The target was a YkgJ family cysteine cluster protein from Planctomycetota.

Target sequence: MRDDAEISAWRLHAEHPLVTAFFLRAREEIADTVRVLRPLCLASGACCRFEEYGHRMYLSGLEAAFVVRRIDAFRAARARNPLRTLAVETPLSINEVAAAQTRGDCPYLHLGHCDAHTERPLGCRIFFCDKGADGLGAHWQSDLYERTHKETLALHEALALPYRYLEWREALLMLAQ

Starting minibinder: MRKSRRYQRILKENRRALRIVMKRHGGSSFQLRQHMYYLGSQLEELGATEENALEIAEEVAKELGMPEVVELVKKLR

Folding the sequences together gives this model.
């Protein structure tokens, strides 16, 4: 099946040195921009409450595989420290993602905050409740994302990887196989 | 242009989502760009090589009577 081949390619390359270096540099570049511009953050969880706030999060299948691998490693490490959590945290199941689709929010939204905050996708790192970002023409987010997107396409071309741009929960369902 | 029921349903769903994004986030090209990439990817998966995600977005913005969004979509070309 086409989906199986694409998922296998993304999973295989999620730890590829060029892929890892690219996404980690993209995270650093976004963090640097945010430190300079200091956009408004309400800490409301709006980026995770998709249907309530009329928001969607999208990403490439490659980015999804990269992010999920790192989230799973982070949660597995946390589960080994019983002082930090009482339960063994596992990769998301298909049922957990489907439940989040029904709720209209991110499956990593937990008690009002993102349980995967440190490893969150690039789109989540660029999203802010800035008044400009909500329709007043905050072009820095669009310009930064556009450049990062073009570089993501170039990375796929350089590595001959299949490219798909997916909604976050769609990608999570594909990767939960 | 393909006229399958699946194709028409996907277009209808994406047009509805675009209306929400434009009404809610109007002048924010970040959310609009993300949706445009998503629509483009779905059209490619359906083999609709003549469809242009930007043309669809421009049509929706015109239907909503939002000239500032129309101009934003034109800049995304």
């Amino acid at each position: 099946m086409r989906d199986d081949a694409e998922i296998s390619a993304w999973r295989l390359h999620a730890e590829h040195p060029l892929v890892t270096a690219f996404f980690l540099r993209a995270r650093e570049e976004i963090a640097d921009t945010v430190r300079v511009l200091r956009p408004l953050c309400l800490a409301s969880g709006a980026c995770c409450r998709f249907e309530e706030y009329g928001h969607r999060m999208y990403l490439s299948g490659l980015e999804a595989a990269f992010v999920v691998r790192r989230i799973d490693a982070f949660r597995a490490a946390r589960a080994r420290n019983p002082l930090r959590t009482l339960a063994v945290e596992t990769p998301l199941s298909i049922n957990e993602v489907a439940a989040a689709q029904t709720r209209g929010d991110c499956p990593y939204l937990h008690l009002g905050h993102c349980d995967a905050h440190t490893e969150r996708p690039l789109g989540c790192r660029i999203f802010f409740c800035d008044k400009g970002a909500d329709g007043l023409g905050a072009h820095w987010q669009s310009d930064l994302y556009e450049r990062t997107h073009k570089e993501t396409l170039a990375l796929h071309e350089a590595l001959a990887l299949p490219y798909r741009y997916l909604e976050w929960r769609e990608a999570l369902l594909m990767l939960a196989q | 242009m393909r006229k399958s029921r699946r194709y028409q349903r996907i277009l209808k769903e994406n047009r509805r989502a675009l209306r929400i994004v434009m009404k809610r986030h109007g002048g924010s090209s970040f959310q609009l760009r993300q949706h445009m990439y998503y629509l483009g990817s779905q059209l490619e998966e359906l083999g609709a090589t003549e469809e242009n995600a930007l043309e669809i977005a421009e049509e929706v913005a015109k239907e909503l009577g939002m000239p500032e969004v129309v101009e934003l979509v034109k800049k995304l070309r």

All structures were modelled, and all binding outcomes were predicted from them rather than measured.

The first candidate changed the binder from I to W at position 20, S to W at position 28 and Y to A at position 37. I20 had touched target G54, S28 had no steady partner, and Y37 had rested against target Y145, H149 and Y165. Predicted binding showed a loss relative to the starting baseline. No reliable pose emerged, and the three effects could not be separated.

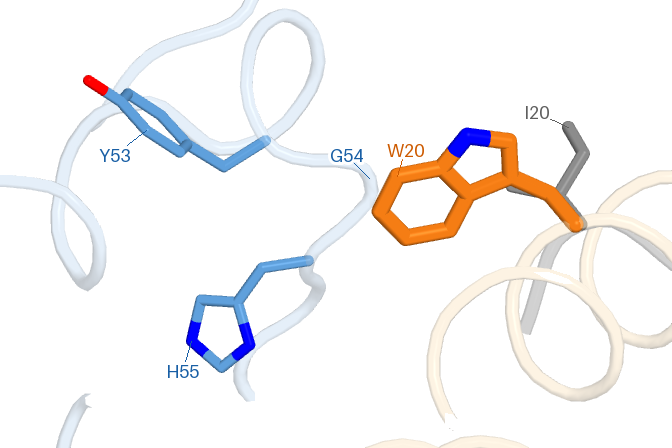
I (gray) to W (orange) at position 20, overlaid on the baseline pose beside target Y53, G54 and H55 (blue). Dashes in these pictures mark polar contacts in a single prediction; only those that persist from model to model count as bonds in the text.

Next came Q to V at position 34 and Y to V at position 38, in the binder's second helix. Q34 had contacted target Y58 and Y145, while Y38 had met target Y58, Y165 and L166 and hydrogen-bonded to E170. Modelled binding was judged far worse. The binder's placement became uncertain, perhaps because short valines could not reach those tyrosines.

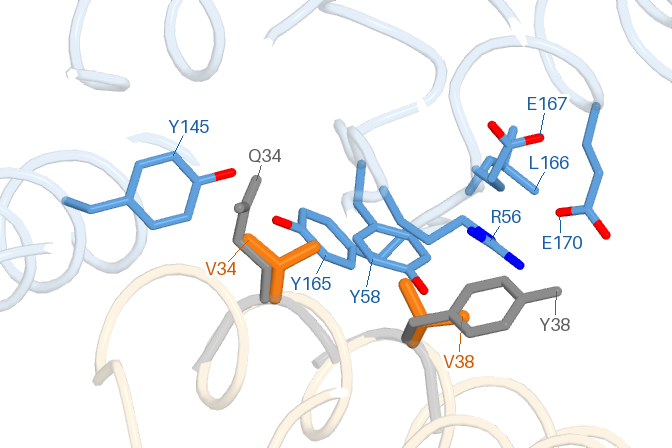
Valines at positions 34 and 38, overlaid near target Y58, Y145 and Y165.

In the same helix, R to E at position 33 and E to D at position 45 altered residues that had formed salt bridges with target E146 and R164, respectively. With these mutations, the binder was expected to bind far worse. It had no dependable pose. E33 may have repelled target E146, and the shorter D45 may have lacked reach.

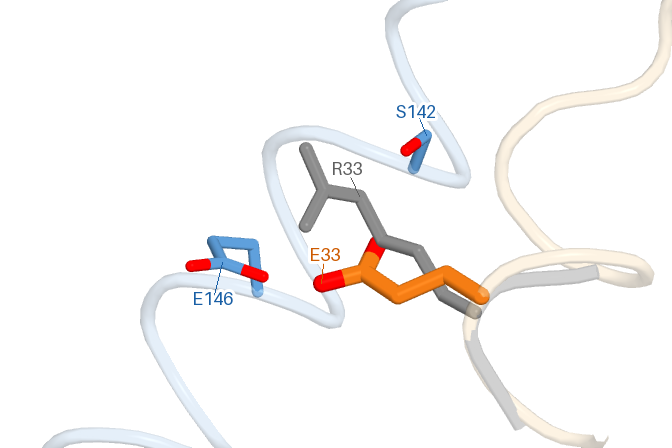
R to E at position 33, overlaid near target S142 and E146.

Q to T at position 34 and Y to E at position 38 again replaced two neighbours of target Y58. The predicted outcome was a large loss of binding. No clear pose formed, possibly because an aromatic ring had given way to an acid near target E170.

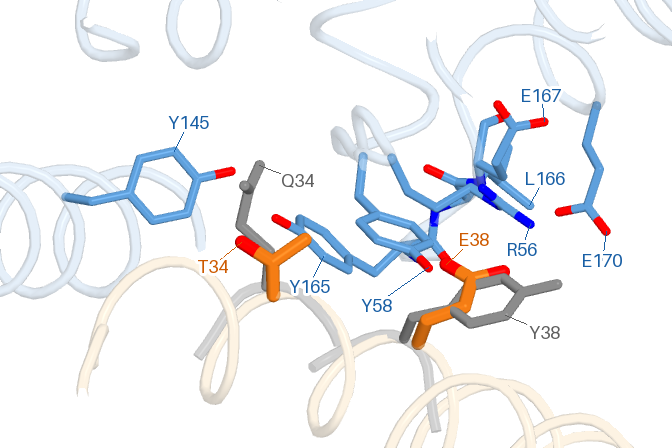
The new T34 and E38, overlaid near target Y58, Y165 and E170.

Another candidate paired S to A at position 28, a loop site without steady contacts, with Y to V at position 38, which had faced target Y58 and Y165. The computed verdict was much weaker binding. The pose was unresolved, and the recurring loss of Y38 suggested that its ring mattered.

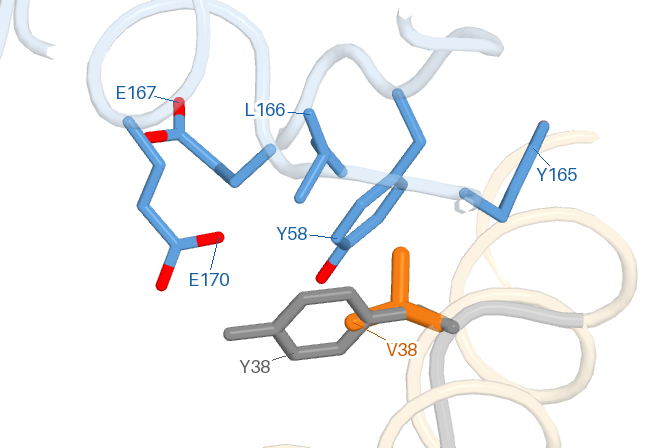
Y to V at position 38, overlaid near target Y58, Y165 and L166.

S to Y at position 28 came with F to E at position 30. Early in the second helix, F30 had nestled among target G123, I126, F127, Q141 and Y145. Predicted binding fell far below the baseline. No convincing pose remained, plausibly because this largely nonpolar patch would poorly accommodate a charge.

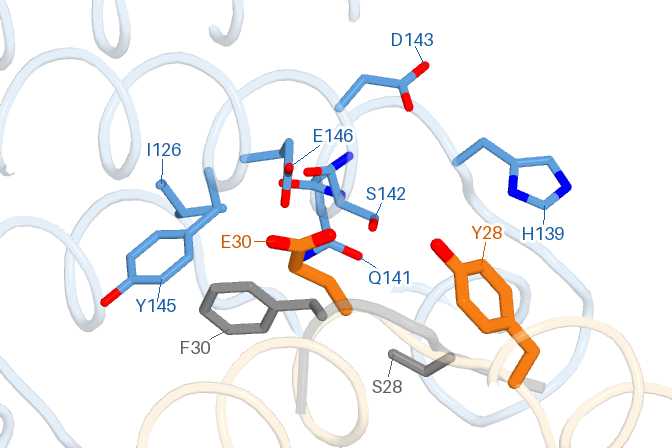
The new Y28 and E30, overlaid near target I126, S142 and Y145.

R to T at position 24, in the first helix, accompanied H to E at position 35, in the second. R24 had hydrogen-bonded to the backbone of target Y53, and H35 to target Y58. Modelled binding was judged better, making this the baseline. T24 touched target G54, while E35 kept the bond to target Y58 and also packed against it. That closer fit may have helped, although neither mutation was tested alone.

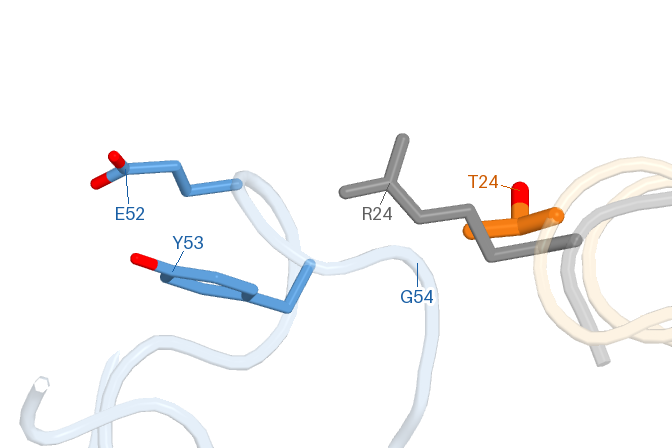
R to T at position 24, beside target E52, Y53 and G54.

The following candidate carried G to L at position 27 and Q to V at position 34. Loop residue G27 had grazed target L136, and Q34 had contacted target Y145 and bonded to the backbone of Y58. So changed, the binder was expected to bind far worse. Its pose was uncertain. Valine's side chain cannot hydrogen-bond, and losing glycine may also have strained the loop.

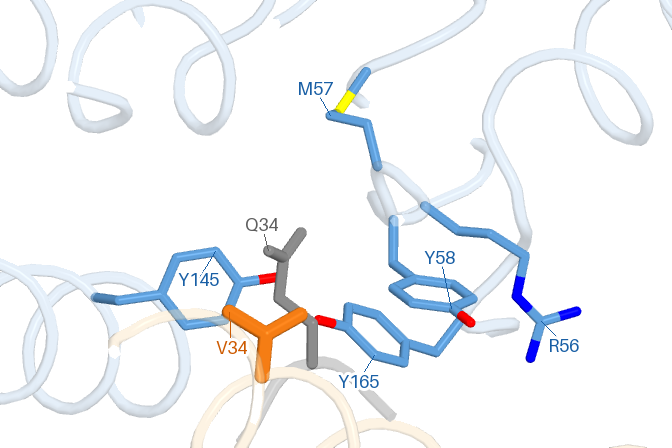
Q to V at position 34, beside target Y58, Y145 and Y165.

F to A at position 30, Q to N at position 31 and E to Q at position 45 came together. F30 had covered the patch around target I126, Q31 had brushed target H55 and F127, and E45 had paired with target R2 and R164. The outcome was a large predicted loss. No reliable pose emerged, perhaps because alanine left the nonpolar patch unfilled.

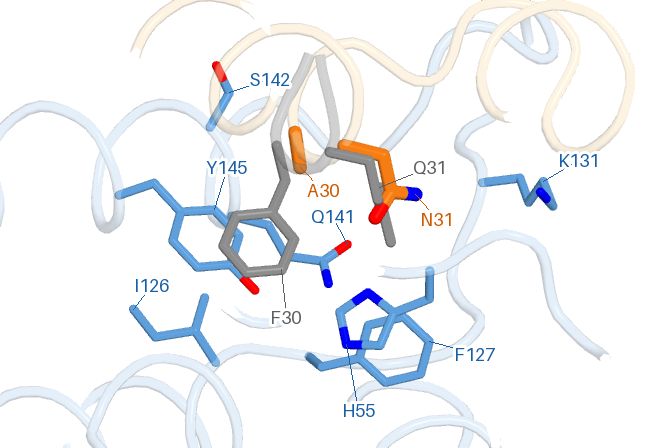
The new A30 and N31, beside target H55, I126 and F127.

G to M at position 27 and Y to L at position 37 changed the glycine near target L136 and the ring against target Y145, H149 and Y165. The computed verdict was sharply worsened binding. Without a trustworthy pose, the contacts offered no explanation.

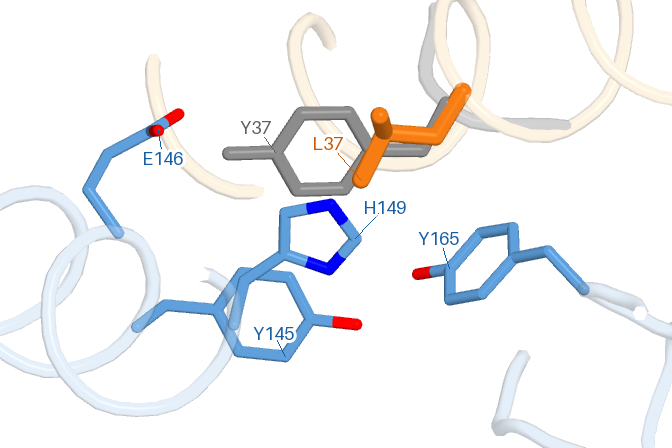
Y to L at position 37, beside target Y145, H149 and Y165.

The same sites then took G to F at position 27 and Y to N at position 37. Predicted binding showed a loss against the baseline. F27 packed against target L136, but N37 retained only target Y165. Despite new contacts elsewhere, binder H25 and S29 lost their hydrogen bonds to the target, suggesting that a shifted loop accompanied the thinner packing.

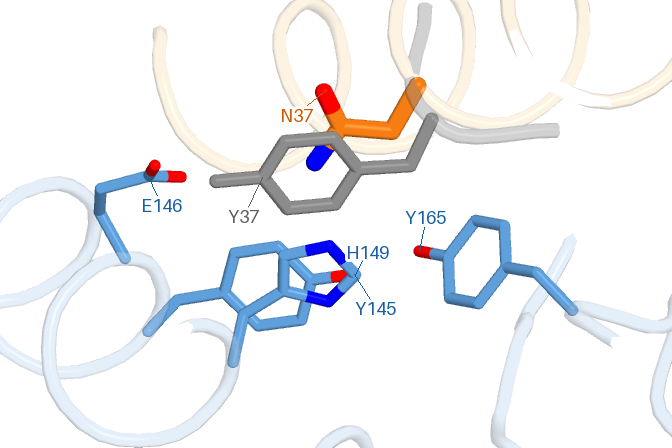
Y to N at position 37, beside target Y145, H149 and Y165.

Y to L at position 37 was next paired with E to Q at position 45, replacing the ring beside target Y145 and the acid bridging target R2 and R164. Modelled binding was judged about equivalent, and the baseline stayed. L37 held target H149 and Y165, and Q45 still touched target R164. Leucine apparently preserved enough packing, which cast suspicion on M27 in the earlier pairing.

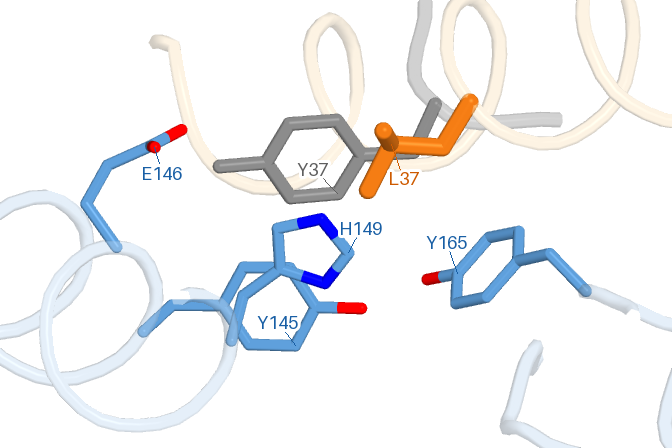
Y to L at position 37, with target Y145, E146, H149 and Y165.

S to Y at position 29 and Y to K at position 38 replaced the hydrogen-bond partners of target S142 and E170, respectively. With both in place, the binder was expected to bind worse. Y29 met target L136 and H139, and K38 kept target Y58 and Y165. Losing both hydrogen bonds and the contact with target L166 probably outweighed the new packing.

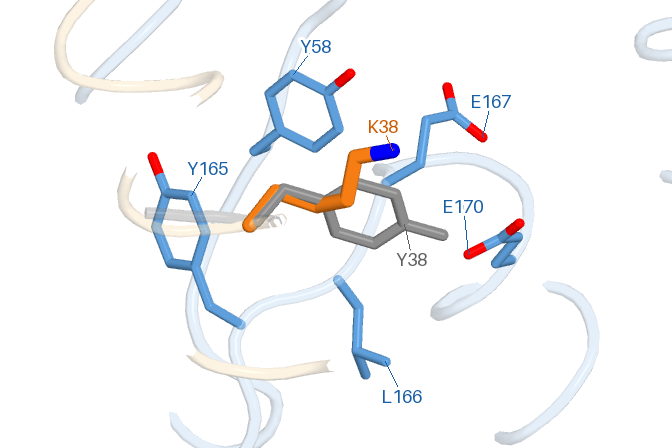
Y to K at position 38, beside target Y58, Y165 and E170.

T to R at position 24 came with I to V at position 56. T24 had touched target G54, while I56, in the third helix, had no steady partner. The outcome was a predicted gain, and both mutations joined the baseline. The restored R24 lay against target Y53 and bonded to the backbone of E52, while V56 stayed off the interface. Arginine's reach may have helped, but its effect was not isolated.

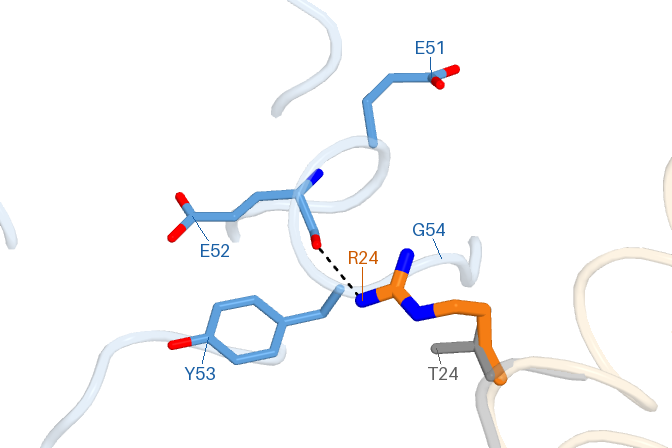
T to R at position 24, beside target E52, Y53 and G54.

G to L at position 40, L to E at position 54 and E to K at position 55 changed second- and third-helix residues without steady target contacts. The computed verdict was improved binding, and this became the baseline. None of the new residues engaged the target. Target S142 gained a bond to the backbone of binder S28 and packing from binder F30 and R33, while losing its hydrogen bond to R33. The benefit was presumably indirect, perhaps through steadier helices.

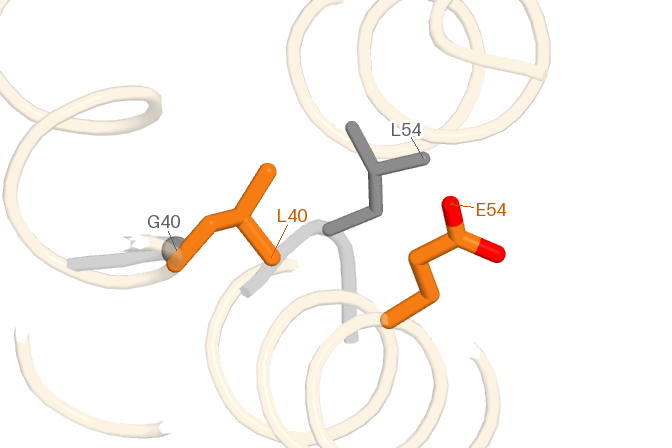
G to L at position 40 and L to E at position 54, with no target residue close enough to draw.

A further candidate combined F to E at position 30, Q to N at position 31 and Y to S at position 37. The old residues had contacted the target around I126, H55 and Y165, respectively. Predicted binding dropped far below the baseline. No dependable pose remained, consistent with stripping two aromatic rings from the interface.

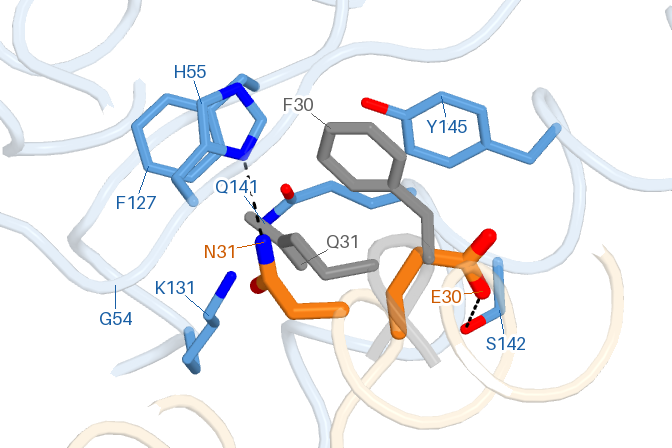
The new E30 and N31, beside target H55, F127 and Y145.

The best design therefore carried H to E at position 35, G to L at position 40, L to E at position 54, E to K at position 55 and I to V at position 56. It was predicted to bind far better than the start, with a confidently modelled interface.

Final sequence: MRKSRRYQRILKENRRALRIVMKRHGGSSFQLRQEMYYLLSQLEELGATEENAEKVAEEVAKELGMPEVVELVKKLR

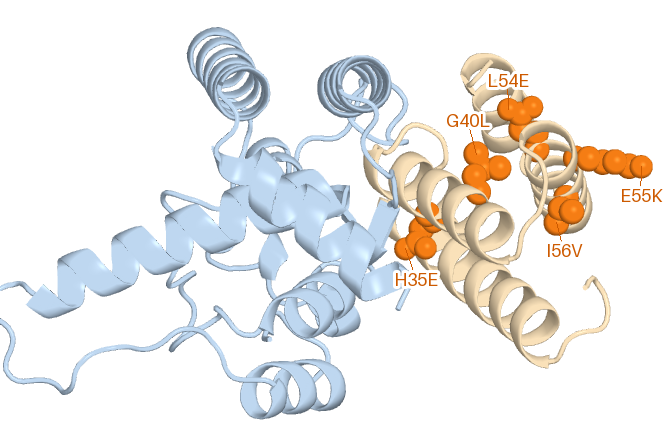
The final complex, with the target pale blue, the binder pale orange and mutated side chains as orange spheres.

Overall, the predictions favored a second helix presenting F30 to the target's I126 and F127 patch, with polar Q34 and aromatic Y38 against its tyrosines. Position 37 appeared to need a bulky side chain, with leucine tolerated in one pairing. Around this core, the favored binder placed R24 against target Y53 and matched charges, pairing E35 with target R56, R33 and K75 with target E146, and the apparently less critical E45 with target R164. Although mutations always came in groups, the predictions argued against small or charged replacements at positions 30 and 38, shortening Q34, small residues at position 37, reversing the charge of R33 and enlarging G27.